# Substitutions in a minibinder against a TfoX C-terminal domain

The target was a bacterial TfoX C-terminal domain-containing protein.

Target sequence: MLRKGFQDRTVVSQSKGKLRNIGPVSLKWLVEIGVESVSDLEQIGSVEAFCKVRAMGHNPSLNFLYALEGALLDIDWRELSLEECASLRKSVAGIK

Starting minibinder sequence: SNYAYFDQDPNFDNKFMEMVDERADRVGQLAKRPSGLPLAIALLERLLREIEARERRRGFSPGEREFAEAFARMAAREVEKEMARIAAAA

Backbone model:
Amino acid sequence: MLRKGFQDRTVVSQSKGKLRNIGPVSLKWLVEIGVESVSDLEQIGSVEAFCKVRAMGHNPSLNFLYALEGALLDIDWRELSLEECASLRKSVAGIK
Amino acid sequence: SNYAYFDQDPNFDNKFMEMVDERADRVGQLAKRPSGLPLAIALLERLLREIEARERRRGFSPGEREFAEAFARMAAREVEKEMARIAAAA
């Protein structure tokens, strides 16, 4: 089953080619882990992408995590709820 | 474009922002508990003072400001929702 942001078929089915909320350095880090498109990010999810970037030795901020989730949902990350942000934060904290 | 985008900030104060994030989550949880609203309000006020003090001391990068403001707003919104619920029930 796809991530919850992908249950809306209009969001998941559409490859926009560009990742909303993501700047050039963040995009470079994503490319380094094999994420070059929204479709690639959809396959692994925001949590796994964040953790892979961290495992490479970068120090991604929680903004990066929330920006990735916002990109998947096609929203400004600041539209996430406290519950959604807490869930993401706890997910990455449980992975080393 | 018409929305801010995030890029990496090597000086982003992750420890401070994790505290903001965790405190905002706690405010929201307290606001929903029976008789938790006064504690949630007190915690929110303390969080706002900590954010303000940190900004005065060293300033925020644009990304840091966006983060702190977003979580403060999210926490305030949870308190406001509960205040409205209680007012409507009275």
């Amino acid at each position: 089953m796809l991530r919850k942001g992908f249950q809306d078929r209009t969001v998941v089915s559409q490859s926009k080619g560009k990742l909303r909320n993501i700047g050039p350095v963040s995009l470079k880090w994503l490319v380094e882990i094999g994420v070059e498109s929204v479709s690639d990010l959809e396959q692994i999810g925001s949590v796994e992408a964040f953790c892979k970037v961290r495992a490479m030795g970068h120090n991604p901020s929680l903004n990066f995590l929330y920006a990735l989730e916002g990109a998947l949902l096609d929203i400004d990350w600041r539209e996430l709820s406290l519950e959604e942000c807490a869930s993401l934060r706890k997910s990455v904290a449980g992975i080393k | 474009s018409n929305y801010a985008y995030f890029d990496q900030d090597p000086n982003f104060d992750n420890k401070f922002m994790e505290m903001v994030d965790e405190r905002a989550d706690r405010v929201g949880q307290l606001a929903k508990r029976p008789s938790g609203l006064p504690l949630a309000i007190a915690l929110l006020e303390r969080l706002l003072r900590e954010i303000e003090a940190r900004e005065r001391r060293r300033g925020f990068s644009p990304g840091e400001r966006e983060f702190a403001e977003a979580f403060a707003r999210m926490a305030a919104r949870e308190v406001e929702k509960e205040m409205a619920r209680i007012a409507a029930a009275a």

All structures and outcomes here were computed, so each verdict reflects a prediction about the interface and none rests on an experiment.

## Helices 1 and 3

The first candidate combined E22Q in helix 1 with M74H in helix 3, and predicted affinity fell sharply relative to the starting design. M74 had rested against target R78 and L82. Histidine kept the L82 contact and formed hydrogen bonds to the backbone of target R78 and L80, while Q22 moved against target R89. The new bonds may have been poor compensation for a flexible, nonpolar side chain, although the two substitutions were not separated.

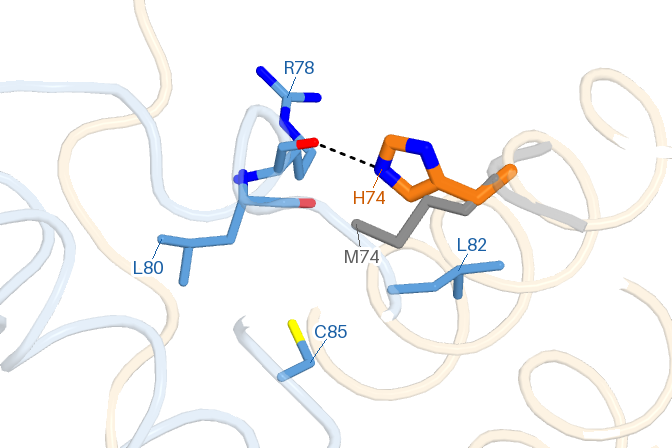
M74H beside target R78, L80, L82 and C85, with the old side chain gray, the new one orange and target residues blue. The close-ups each come from a single predicted structure, whose polar contacts are dashed; only those that persist from model to model count as bonds in the text.

N14H in helix 1, together with G63E in helix 3, strengthened the modelled interaction. N14 had simply lain against target S61, whereas histidine also reached target N59 and hydrogen-bonded to it. Glycine had made no lasting contact, but glutamate added a hydrogen bond to target S61. Both side chains plausibly suited this polar target loop, and both were carried forward in the new incumbent, the best design so far.

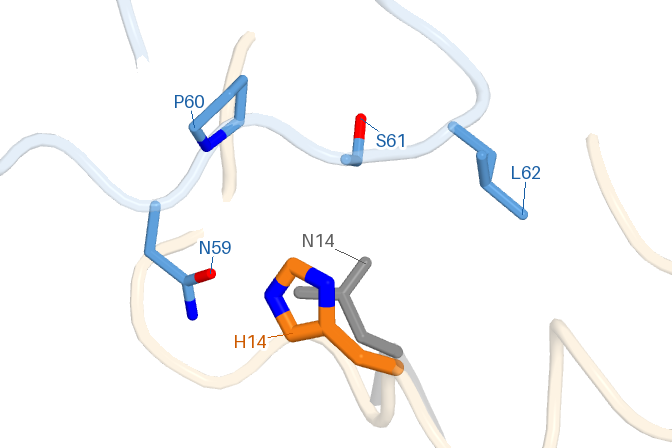
N14H with target N59, P60, S61 and L62.

## The N-terminal loop and helix 3

A candidate with Y3E and Q8K, both in the N-terminal loop, scored far below the incumbent. Y3 had covered target G23 and P24. Q8 had lain against target V25 and W29 while hydrogen-bonding to target S26 and the S61 backbone. Neither replacement held a stable contact, and binder D7 lost its bond to the target V25 backbone. Charged groups, which are costly to remove from water, may have fitted this partly nonpolar surface badly.

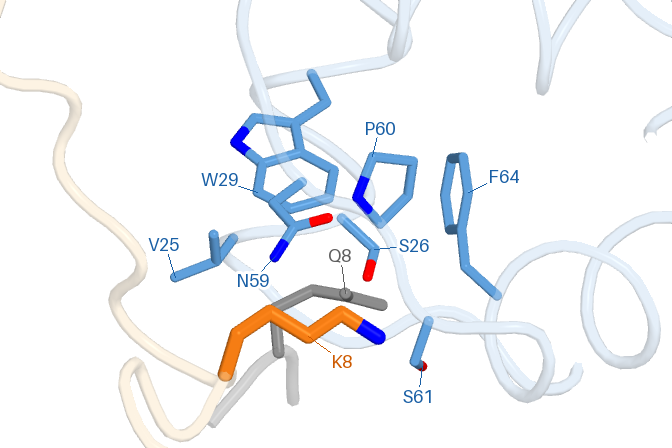
Q8K with target V25, S26, W29, N59, P60, S61 and F64.

The helix 3 pair E63Q and E66Y had a large negative predicted effect. E63 had supplied a hydrogen bond to target S61, and E66 had leaned on target W77 while forming a salt bridge with target R78. Neither replacement carried a negative charge, and tyrosine added bulk. The complex could not be modelled confidently, so lost charge complementarity was only a possible explanation.

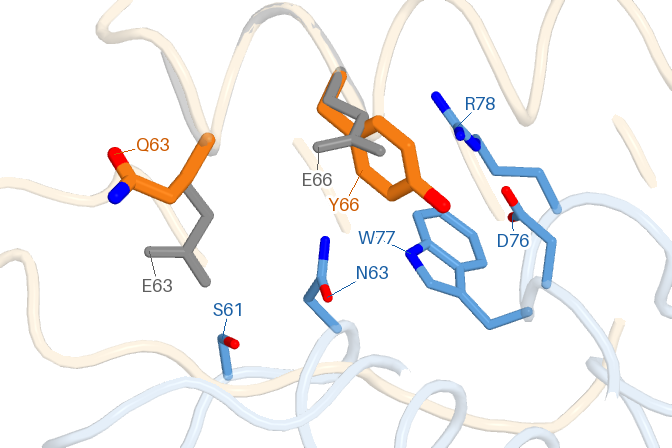
E66Y and E63Q laid onto the earlier design's pose, with target S61, N63, D76, W77 and R78.

With F12N in the loop and A75L in helix 3, predicted affinity dropped steeply. F12 had packed against target S61, and A75 had only grazed target L82. Asparagine gave up an aromatic surface, and leucine may have crowded the helix, but no reliable binding arrangement emerged to test either idea.

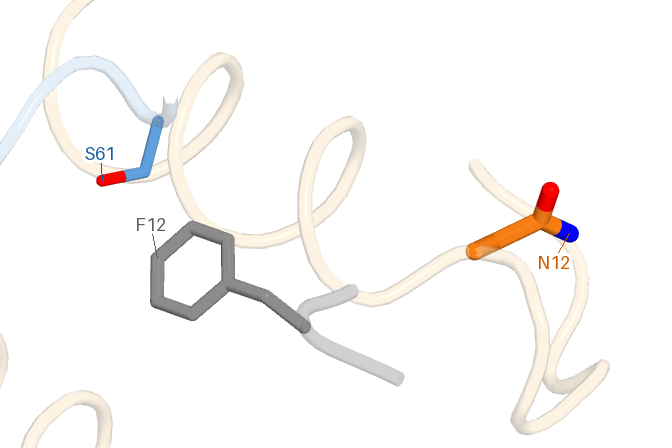
F12N laid onto the earlier design's pose, with target S61.

Q8P in the loop and A70G in helix 3 weakened the modelled interaction. Proline still met target V25 and W29, but it lacked the amide side chain of glutamine, and the hydrogen bonds to target S26 and S61 disappeared. Glycine scarcely reached target W77 and R78, against which the alanine methyl group had fitted. Either loss could have mattered, as could the tendency of glycine to destabilize helices.

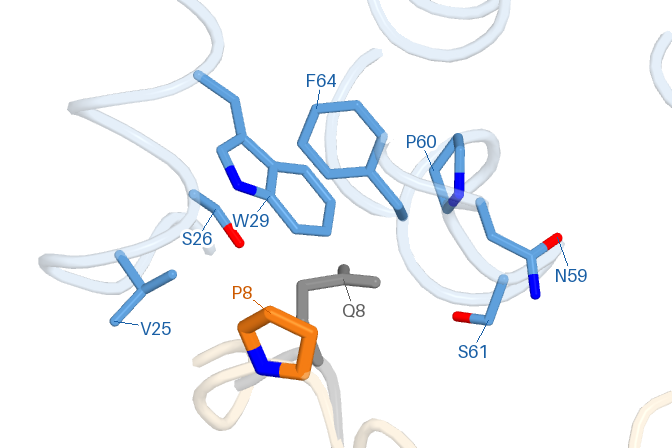
Q8P with target V25, S26, W29, N59, P60, S61 and F64.

The next candidate, F12V in the loop with F67L in helix 3, scored far below the incumbent and could not be placed on the target with confidence. F12 had contacted target S61, and F67 had spread across target L62, N63 and Y66. Both replacements remained hydrophobic, which suggested that ring size or shape mattered at one or both positions.

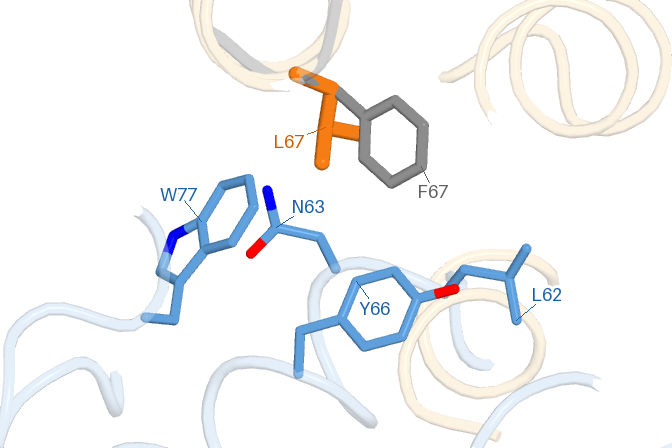
F67L laid onto the earlier design's pose, with target L62, N63, Y66 and W77.

## Helices 1 and 2 and other positions

Predicted affinity fell greatly when E18Y and D21L were introduced into helix 1. E18 had rested on target L62. D21 had packed against two target residues, making a hydrogen bond to Y66 and a salt bridge to R89. Leucine could form neither bond, a plausible cause of the decline, but the modelled pose was uncertain and the tyrosine may also have contributed.

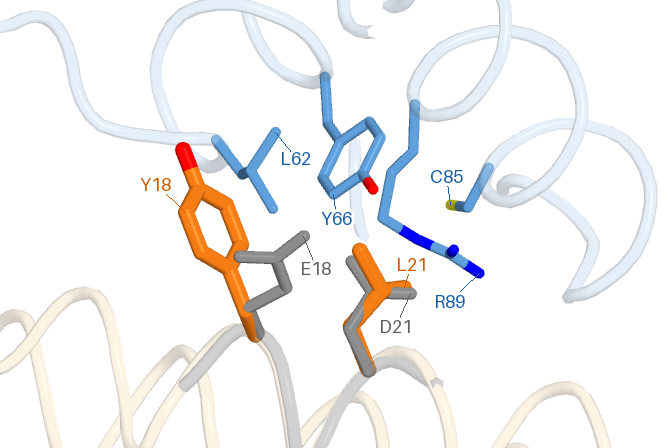
D21L and E18Y laid onto the earlier design's pose, with target L62, Y66, C85 and R89.

For R33S, in the loop after helix 1, and E55D, in helix 2, the predicted effect was positive. Neither position touched the target consistently before or after substitution. Binder M74 gained a contact with target W77, perhaps through a small shift of the fold, but the contacts did not otherwise explain the gain. This candidate became the incumbent, retaining N14H and G63E.

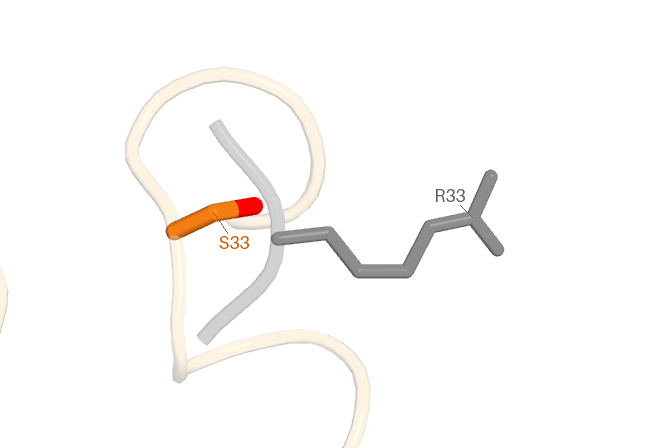
R33S, with no target residue close enough to be drawn.

D21A in helix 1, paired with A70G in helix 3, scored below the new incumbent. Alanine lost the hydrogen bond to target Y66 and the salt bridge to target R89, and glycine again made only marginal contact with target W77 and R78. Binder F6 picked up contacts with target G23, N63 and A67, evidently too little to compensate. Because A70G never appeared alone, its own cost remained unknown.

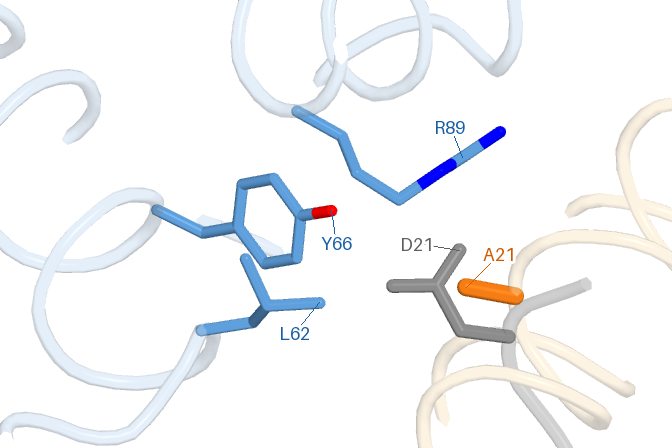
D21A with target L62, Y66 and R89.

## The polar and nonpolar patches

The modelled interaction became much weaker with D7Q in the loop and H14E in helix 1. D7 had nestled against target G23, P24 and V25, hydrogen-bonding to the backbone of V25 and S26 and to the S26 side chain. A short carboxylate is well suited to capping the start of a helix in this way, whereas the longer, neutral glutamine only brushed target G23 and P24. E14 kept the contact with target S61 but lost N59, and the bond from binder E63 to target S61 also vanished.

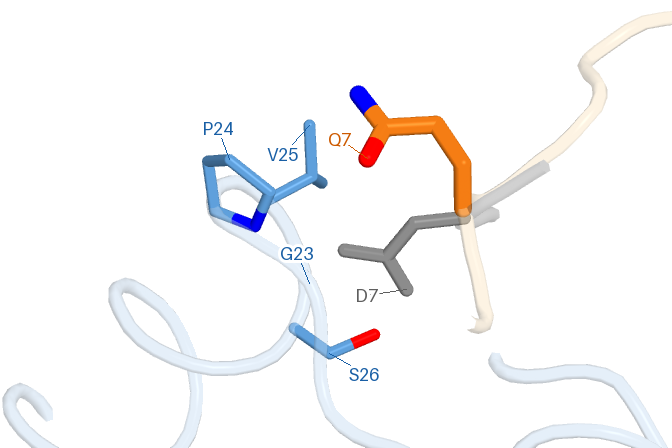
D7Q with target G23, P24, V25 and S26.

M74F and E78R, both in helix 3, produced a large fall in predicted affinity. M74 had fitted among target W77, R78 and L82, while E78 had lain at the edge of target L82. A rigid ring may have been unable to follow the path of methionine, and arginine reversed the charge nearby. With no trustworthy model of the complex, both explanations stayed tentative.

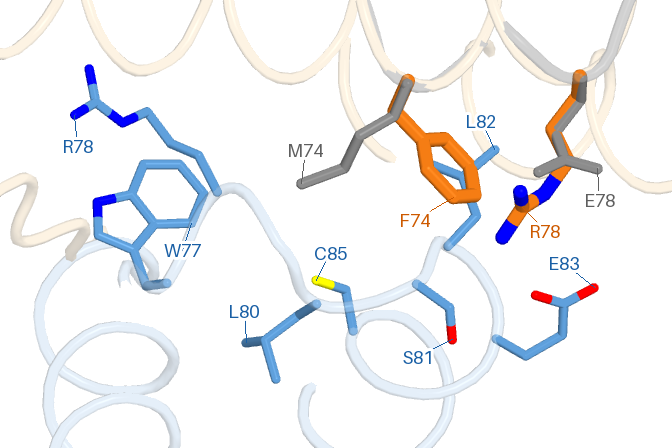
M74F and E78R laid onto the earlier design's pose, with target W77, R78, L80, S81, L82, E83 and C85.

The predicted effect of D25L in helix 1 with M74I in helix 3 was negative. L25 exchanged a salt bridge to target R89 for nonpolar contact with target L82 and A86. The shorter, branched isoleucine kept target L82 but no longer reached W77 or R78. Farther away, binder D7 lost its bonds to target S26. Together with the histidine and phenylalanine candidates, this suggested a preference for a long, flexible side chain at binder position 74, though each had included a second substitution.

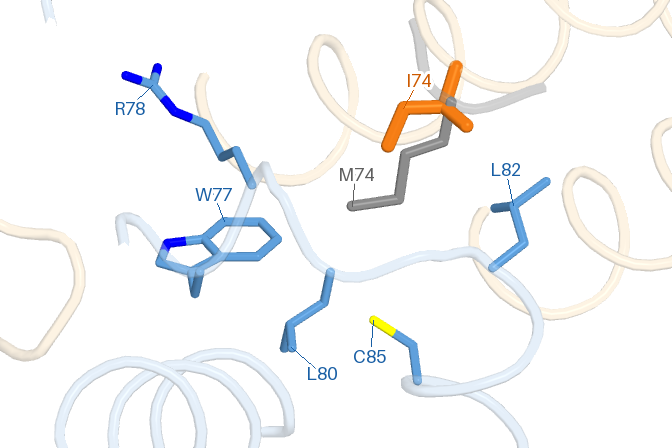
M74I with target W77, R78, L80, L82 and C85.

A candidate bearing H14Y in helix 1 and E66D in helix 3 scored far below the incumbent. Like glutamate before it, tyrosine stayed on target S61 but lost N59, and binder E63 again lost its bond to target S61. Aspartate preserved the salt bridge to target R78 but, being one methylene shorter, no longer lay against target W77. Retaining the charge at binder position 66 was therefore not enough to sustain this pair.

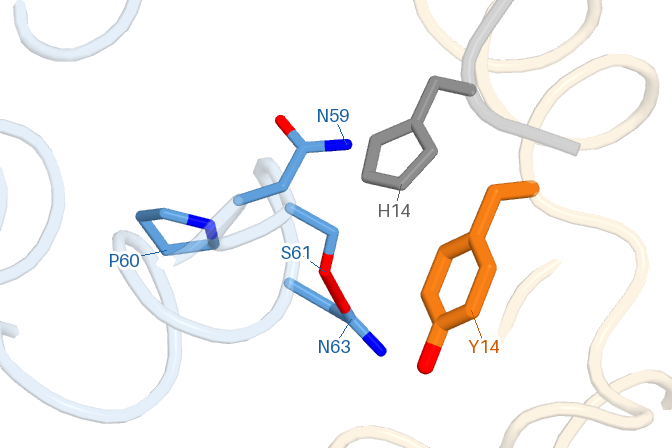
H14Y with target N59, P60, S61 and N63.

N2I in the loop and F71L in helix 3 lowered predicted affinity. N2 had made only a glancing contact with target N21, and isoleucine made no lasting one. F71 had spanned target Y66, W77, L82 and C85, whereas leucine just skimmed L82. The greater loss of contact pointed to the missing ring as the likelier cause, without isolating it.

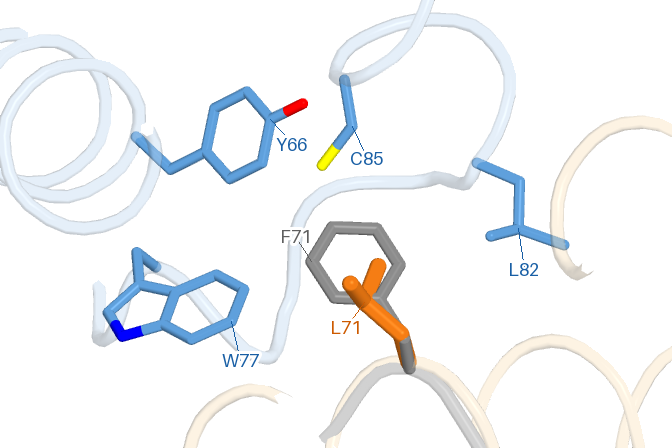
F71L with target Y66, W77, L82 and C85.

D7Y in the loop and F67M in helix 3 weakened the modelled interaction greatly. Tyrosine lost the hydrogen bonds of aspartate and made only faint contact with target S26 and W29, while binder Q8 lost its bond to the target S61 backbone. Methionine retained target L62 and N63 but not Y66. Both changes agreed with the earlier hints that binder position 7 favored a compact carboxylate and position 67 an aromatic ring.

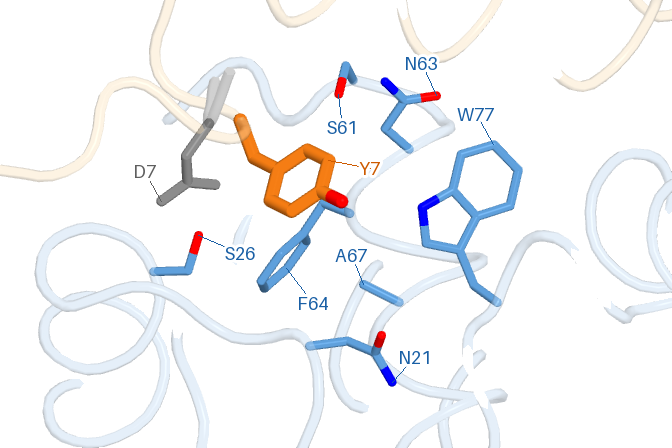
D7Y with target N21, S26, S61, N63, F64, A67 and W77.

## The interface as a whole

The best design carried N14H, G63E, R33S and E55D. It scored far above the starting design, and its interface was predicted with confidence.

Final minibinder sequence: SNYAYFDQDPNFDHKFMEMVDERADRVGQLAKSPSGLPLAIALLERLLREIEARDRRRGFSPEEREFAEAFARMAAREVEKEMARIAAAA

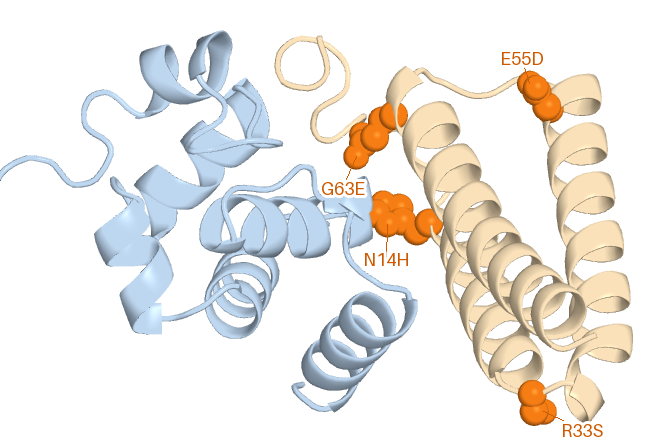
The final complex, with the target pale blue, the binder pale orange and the side chains that differ from the start as orange spheres.

Because substitutions came in pairs, the preferences at single positions were inferences. The predictions favored a nonpolar face on binder helix 3, with phenylalanines at 67 and 71, alanine at 70 and methionine at 74, covering target L62, Y66, W77, L82 and C85. Around it they favored acidic side chains: binder E66 against target W77 and R78, D21 bridging target Y66 and R89, and D25 also paired with target R89. A salt bridge from binder K32 to target E83 appeared in the final model but was never tested.

On the polar side, the predictions favored binder D7 capping the target helix at V25 and S26, with Q8 combining hydrogen bonds and packing on target V25 and W29. At the target loop from N59 to S61, they favored binder H14 and E63 for hydrogen bonding and F12 for packing. They disfavored candidates that replaced the contacting phenylalanines with smaller side chains, exchanged M74 for a ring or branched residue, put charges at binder positions 3 and 8, or removed the carboxylates that bonded to the target.